Notes on a nanobody against a Flavobacteriales transporter

Target (transporter from Flavobacteriales; the sequence may be one domain of it): MRHSKKLFLYVLLLFTSHTFSQGRVDGFYKGKGKTEVVLGGGAQLEGNYFAGRDKVGVSRNIFYGNLFVAMGLLDQLDVYLAVPYISINDVMSVQDGSVFVKMKLLERSIGAGNFSLSFAAGYSAPLAPYQTEGLNAIGQLTKMWDFRPVVHYSTDKWFGTFQAAFNPKSDPTPDAMGAALKFGQAGASFYWDAWYEYQYSFGGLDYRGTPTPSTFKQLGVDYHKVGVTAYKPIFERLGAYVAFSYALTGRNIGQGPGFHGGVVLKSGN
Starting binder (nanobody, 115 residues): QVQLQESGGGLVQAGGSLRLSCAASGSISRILGMTWYRQAPGKQREWVATMFSNGKILYASSVEGRFTLSRDNAKNTVYLQMNSLKPEDTAVYYCNLETSKHLYWGQGTQVTVSS

No binding has been measured for anything below: structures and outcomes alike are computed. Residues are numbered sequentially along each chain as shown.

The target site combines strands and loops. The strands supply A51, D54, K55, V56, G57, V58, S59, N61, I88 and V91. The loops supply N89 and D90, then E133 to N136, then Y207 to T210 and T212. It therefore offers greasy side chains (V56, V58, L135), acids (D54, D90, E133), a cationic arginine (R208) and exposed backbone. The starting binder is the first running best, but its modelled placement is too uncertain to read contacts from.

1. Variant T50W, in CDR2 of the binder. Logged T50W. Predicted affinity for the target: worsened. The mutation replaces a small polar side chain with a large aromatic one. Neither T50 nor W50 has a dependable modelled position against the target, so the contacts do not explain the drop. Excess bulk is one possible cause. T50 stays in the running best.

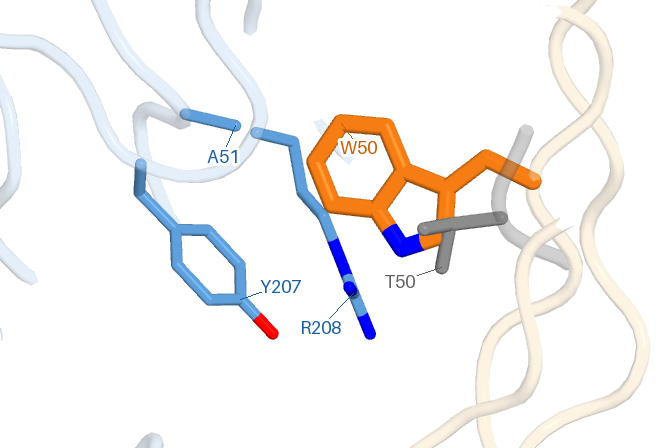
Close-up of T50W with target residues A51, Y207 and R208; the old side chain is gray, the new one orange and the target blue. These views use one predicted model apiece and draw its polar contacts as dashes; only those that persist from model to model count as bonds in the text.

2. Variant L58I, toward the far end of CDR2. L58I, when placed in the running best, is predicted to shift binding to the target unfavorably. Leucine and isoleucine are equally greasy and nearly equal in size, differing mainly in where the side chain branches. Shape may therefore matter here, but with no trustworthy contacts before or after, that remains a guess. L58 is kept.

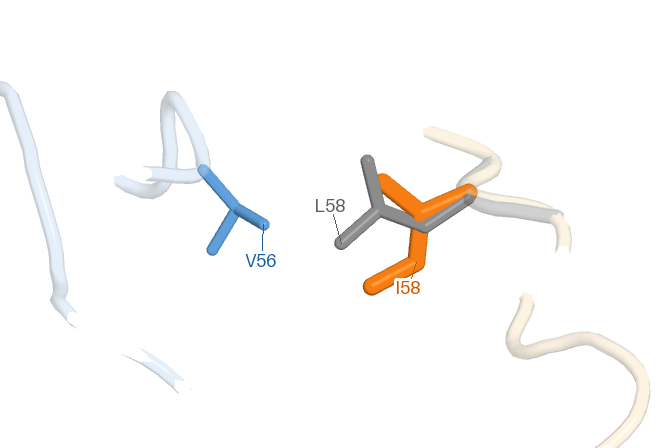
Close-up of L58I beside target residue V56, with the old binder laid onto the new pose.

3. Variant K56L with E98F, one mutation in CDR2 and one in CDR3. The K56L and E98F changes together seem to hurt, by prediction. K56 loses a positive charge and E98 a negative one, and both become hydrophobic. On a site holding charged residues of both signs, giving up charge could be costly. The models show no reliable contacts for either version, and the pair does not reveal which mutation matters. Neither is carried forward.

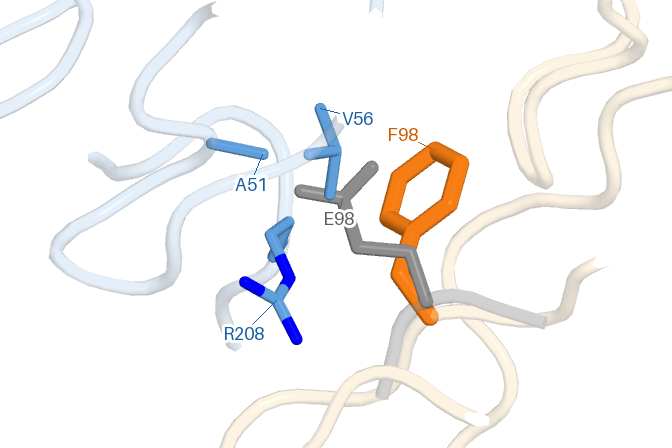
Close-up of E98F with target residues A51, V56 and R208, with the old binder laid onto the new pose.

4. Variant F52V, in the middle of CDR2. The sequence containing F52V is predicted to bind the target more loosely. Valine is still hydrophobic, but it is smaller than phenylalanine and has no aromatic ring. The loss may reflect that missing surface, though the placement is again too unsure to show what F52 or V52 touches. F52 remains in the running best.

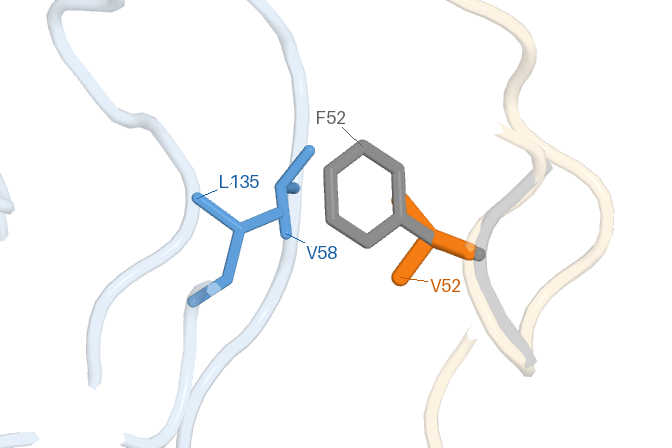
Close-up of F52V with target residues V58 and L135, with the old binder laid onto the new pose.

5. Variant S100T with L103M, both in CDR3. Together, S100T and L103M within the binding region of the binder are predicted to favor binding to the target, by a large margin. Contacts can now be read. T100 lies against N89, pairs backbone to backbone with D90, and makes a second hydrogen bond from its own backbone to N136. M103 only grazes E133 and G134. The fuller set of contacts at 100 is suggestive, but the mutations arrive together and the old contacts are unknown, so the credit stays shared. Both enter the running best.

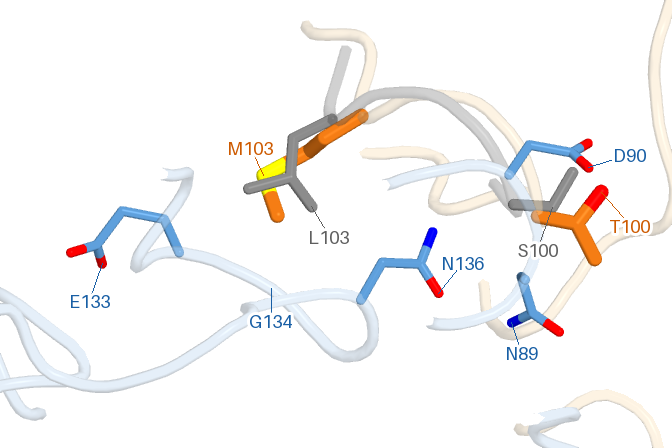
Close-up of S100T and L103M with target residues N89, D90, E133, G134 and N136.

6. Variant R30H with T100V, in CDR1 and CDR3. Logged R30H and T100V. Predicted affinity for the target: worsened, and heavily. R30 had a side-chain hydrogen bond to the backbone of S59; H30 has no lasting contact. V100 still rests against N89 and keeps its backbone bond to N136, but loses the backbone pairing with D90. E98 gains a hydrogen bond to Y207 and a salt bridge with R208, which evidently does not compensate. Lost polar contacts probably contribute, though the two mutations cannot be separated. R30 and T100 stay.

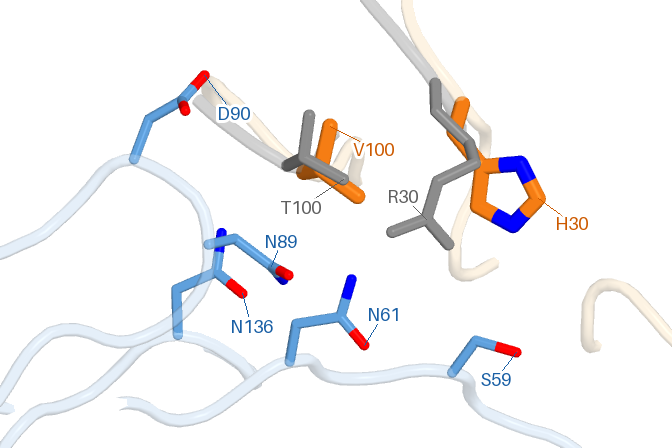
Close-up of R30H and T100V with target residues S59, N61, N89, D90 and N136.

7. Variant G33A, in CDR1. G33A, when placed in the running best, is predicted to shift binding to the target favorably. G33 had no lasting contact with the target; A33 lightly touches L135 and Y207. Around it, L32 now sits against V58, T50 lies along R208, and S53 bonds to the backbone of G57, while E98 gives up its contact with G134. A single added methyl may fill a little space beside L135 and Y207. A33 joins the running best.

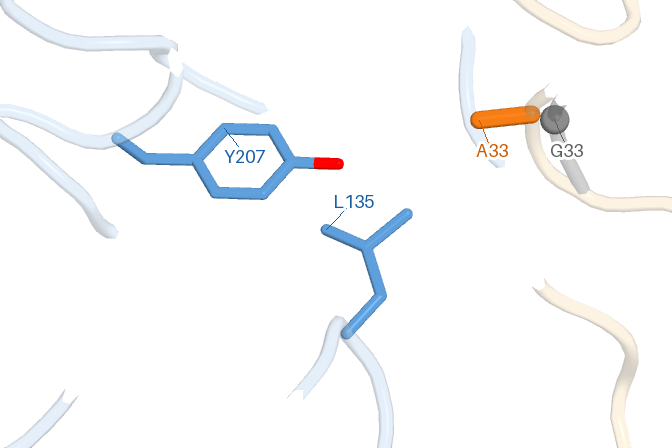
Close-up of G33A with target residues L135 and Y207.

8. Variant T50R with F52H, both in CDR2. The T50R and F52H changes together seem to hurt, with a large predicted loss. In the running best, T50 hydrogen-bonds to R208 and lies along it, while F52 covers V56, V58 and Y207. With both replaced, the binder no longer settles into a dependable position. An arginine at 50 would bring positive charge toward the positive R208, a likely source of repulsion, but the share owed to F52H is unknown. Both mutations are dropped.

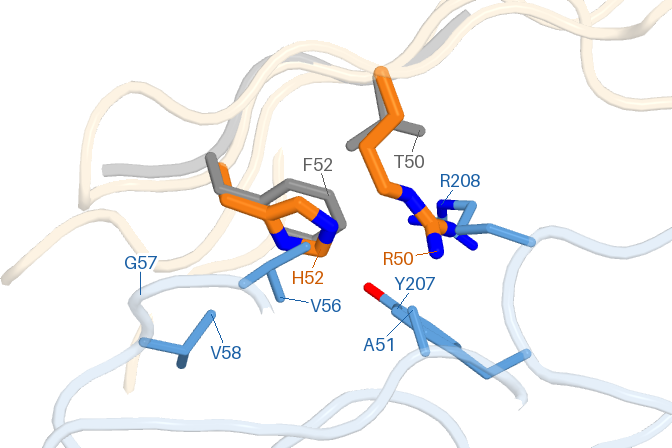
Close-up of T50R and F52H with target residues A51, V56, G57, V58, Y207 and R208, with the variant laid onto the earlier design's pose.

9. Variant S53T, in CDR2. The sequence containing S53T is predicted to bind the target with essentially unchanged tightness. S53 reaches the backbone of G57 through a side-chain hydrogen bond. T53 lacks that bond and instead brushes G57 and V58. Threonine's extra methyl may offset the lost bond, which in any case does not look decisive. With no gain to carry forward, S53 stays.

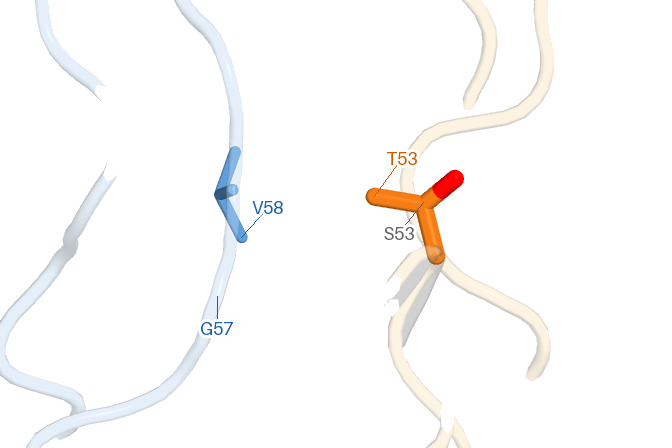
Close-up of S53T with target residues G57 and V58.

10. Variant A33W, returning to CDR1. A33W within the binding region of the binder is predicted to disfavor binding to the target, strongly. A33 makes only light contact with L135 and Y207. W33 leaves the complex without a trustworthy placement, so no replacement contacts can be listed. The likeliest reason is size: tryptophan is far bulkier than alanine. A33 is retained.

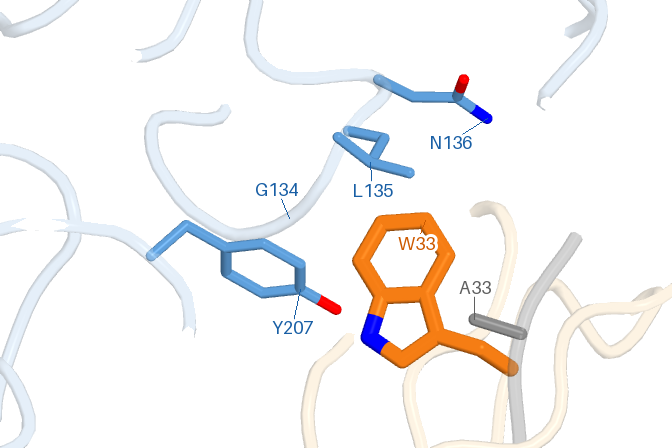
Close-up of A33W with target residues G134, L135, N136 and Y207.

11. Variant R30L with F52W, in CDR1 and CDR2. Logged R30L and F52W. Predicted affinity for the target: worsened, again by a large step. R30 lightly meets S59, N61 and N89, and F52 covers V56, V58 and Y207. Neither L30 nor W52 has a position that can be relied on. Tryptophan keeps the aromatic character at 52 but adds bulk, which may not fit; the loss of charge at 30 could matter too. The pair leaves this open, and R30 and F52 stay.

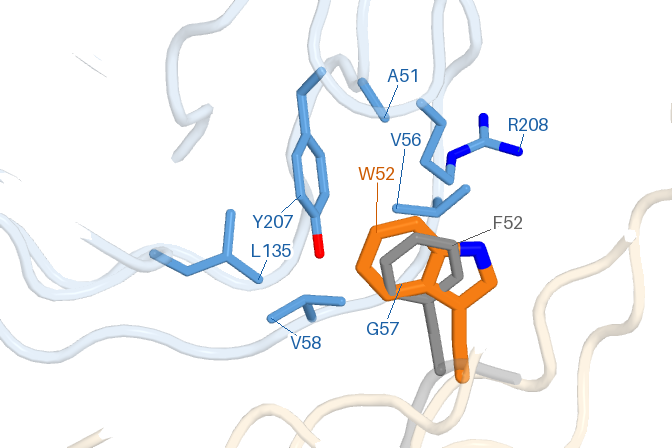
Close-up of F52W with target residues A51, V56, G57, V58, L135, Y207 and R208.

12. Variant S53A with E98Q, in CDR2 and CDR3. S53A and E98Q, when placed together in the running best, are predicted to shift binding to the target unfavorably, and far. A53 only skims G57, without the old hydrogen bond to its backbone. Q98 keeps its contact with L135 and the bond to that residue's backbone, but loses the hydrogen bond to Y207 and the salt bridge with R208. Contacts from L32 to V58, T35 to R208 and W47 to T212 also disappear. Since S53T loses the same G57 bond at little cost, the missing charge at 98 is the stronger suspect, though not an isolated one. S53 and E98 stay.

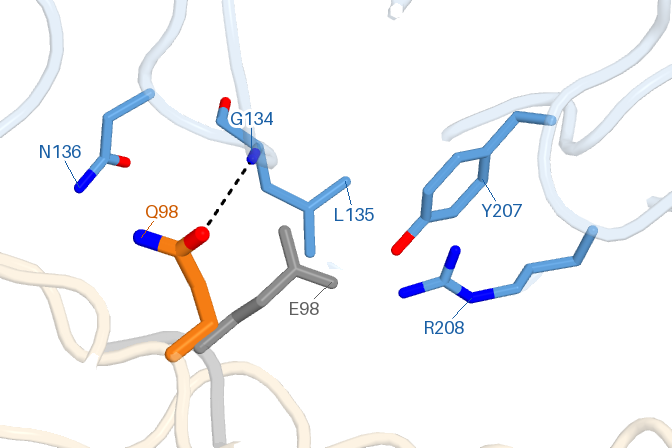
Close-up of E98Q with target residues G134, L135, N136, Y207 and R208.

13. Variant N54G, at the turn of CDR2. The N54G change seems to help, by prediction. N54 rests against G57; G54 instead forms a backbone-to-backbone hydrogen bond with that same residue. Glycine has no side chain and a more flexible backbone, which may let the two chains come together this way. G54 enters the running best.

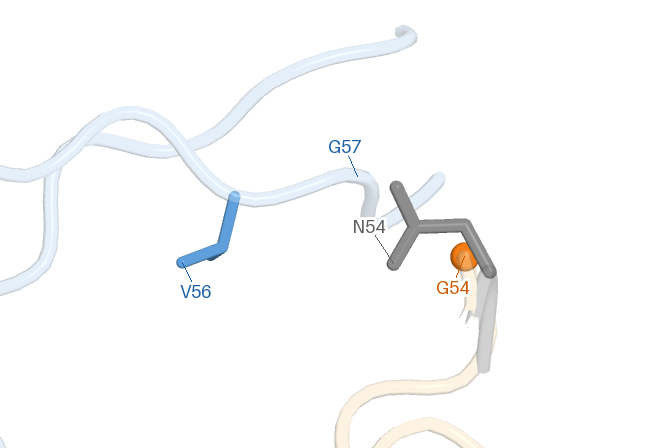
Close-up of N54G with target residues V56 and G57.

14. Variant T100H, in CDR3. The sequence containing T100H is predicted to bind the target about as tightly as before. H100 keeps the contact with N89, the backbone pairing with D90 and the backbone bond to N136. It loses the side-chain hydrogen bond to D90, and R30 loses its bond to the backbone of S59. The shared backbone bonds may explain why so little changes. T100 stays.

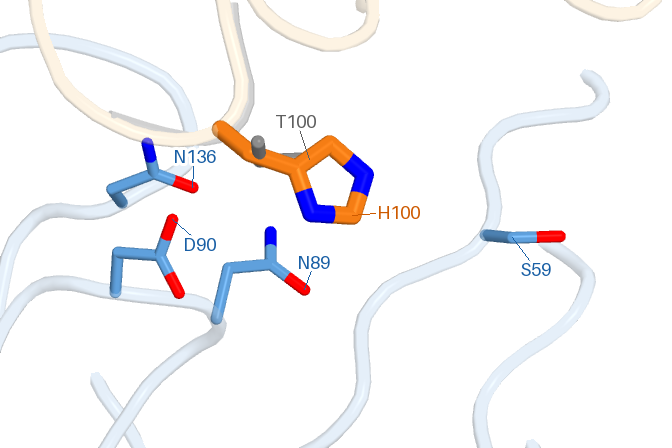
Close-up of T100H with target residues S59, N89, D90 and N136.

The overall best is the variant from paragraph 13, which carries S100T, L103M, G33A and N54G. It is predicted to bind far better than the starting binder, and its modelled interface is confident.

Final binder: QVQLQESGGGLVQAGGSLRLSCAASGSISRILAMTWYRQAPGKQREWVATMFSGGKILYASSVEGRFTLSRDNAKNTVYLQMNSLKPEDTAVYYCNLETTKHMYWGQGTQVTVSS

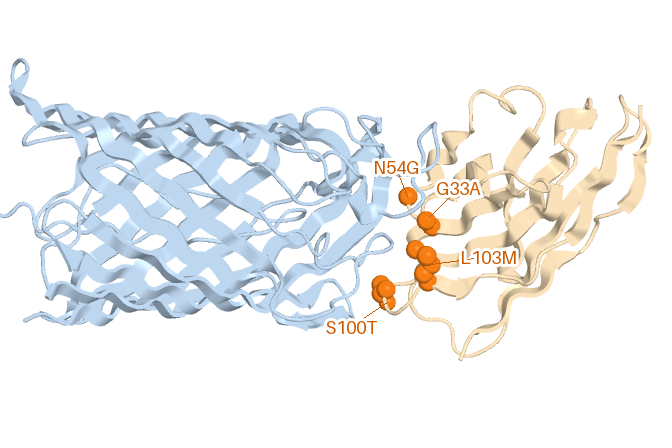
The whole final complex, target pale blue and binder pale orange, with the side chains that differ from the start as orange spheres.

What this target wants, as far as the predictions go, is a greasy center framed by well-placed polar contacts. On the binder, F52 covers V56, V58 and Y207, and L32 and L58 add hydrophobic contact nearby. Phenylalanine is favored at 52: valine does worse alone, and histidine and tryptophan do far worse in pairs. Leucine is favored over isoleucine at 58.

R208 of the target calls for an acid at 98 and a small polar residue at 50. E98 provides a salt bridge, and both replacements tried there fail, though each came with a second mutation. At 50, tryptophan loses alone and arginine loses alongside F52H. T35, Y37 and W47 also meet this region but were never varied.

In CDR3, position 100 works largely through its backbone, toward D90 and N136. Threonine and histidine rank alike there; valine loses that pairing with D90 and fares badly, though R30H came with it. M103 arrived with S100T, so its own value is unproven.

Small residues are favored at two places: alanine at 33, where glycine is weaker and tryptophan far worse, and glycine at 54, beside G57. Position 53 tolerates serine or threonine. R30 is worth keeping, with doubt, since both of its replacements were tested only in pairs. The predictions advise against bulk at 33 or 50, positive charge facing R208, and loss of the acid at 98.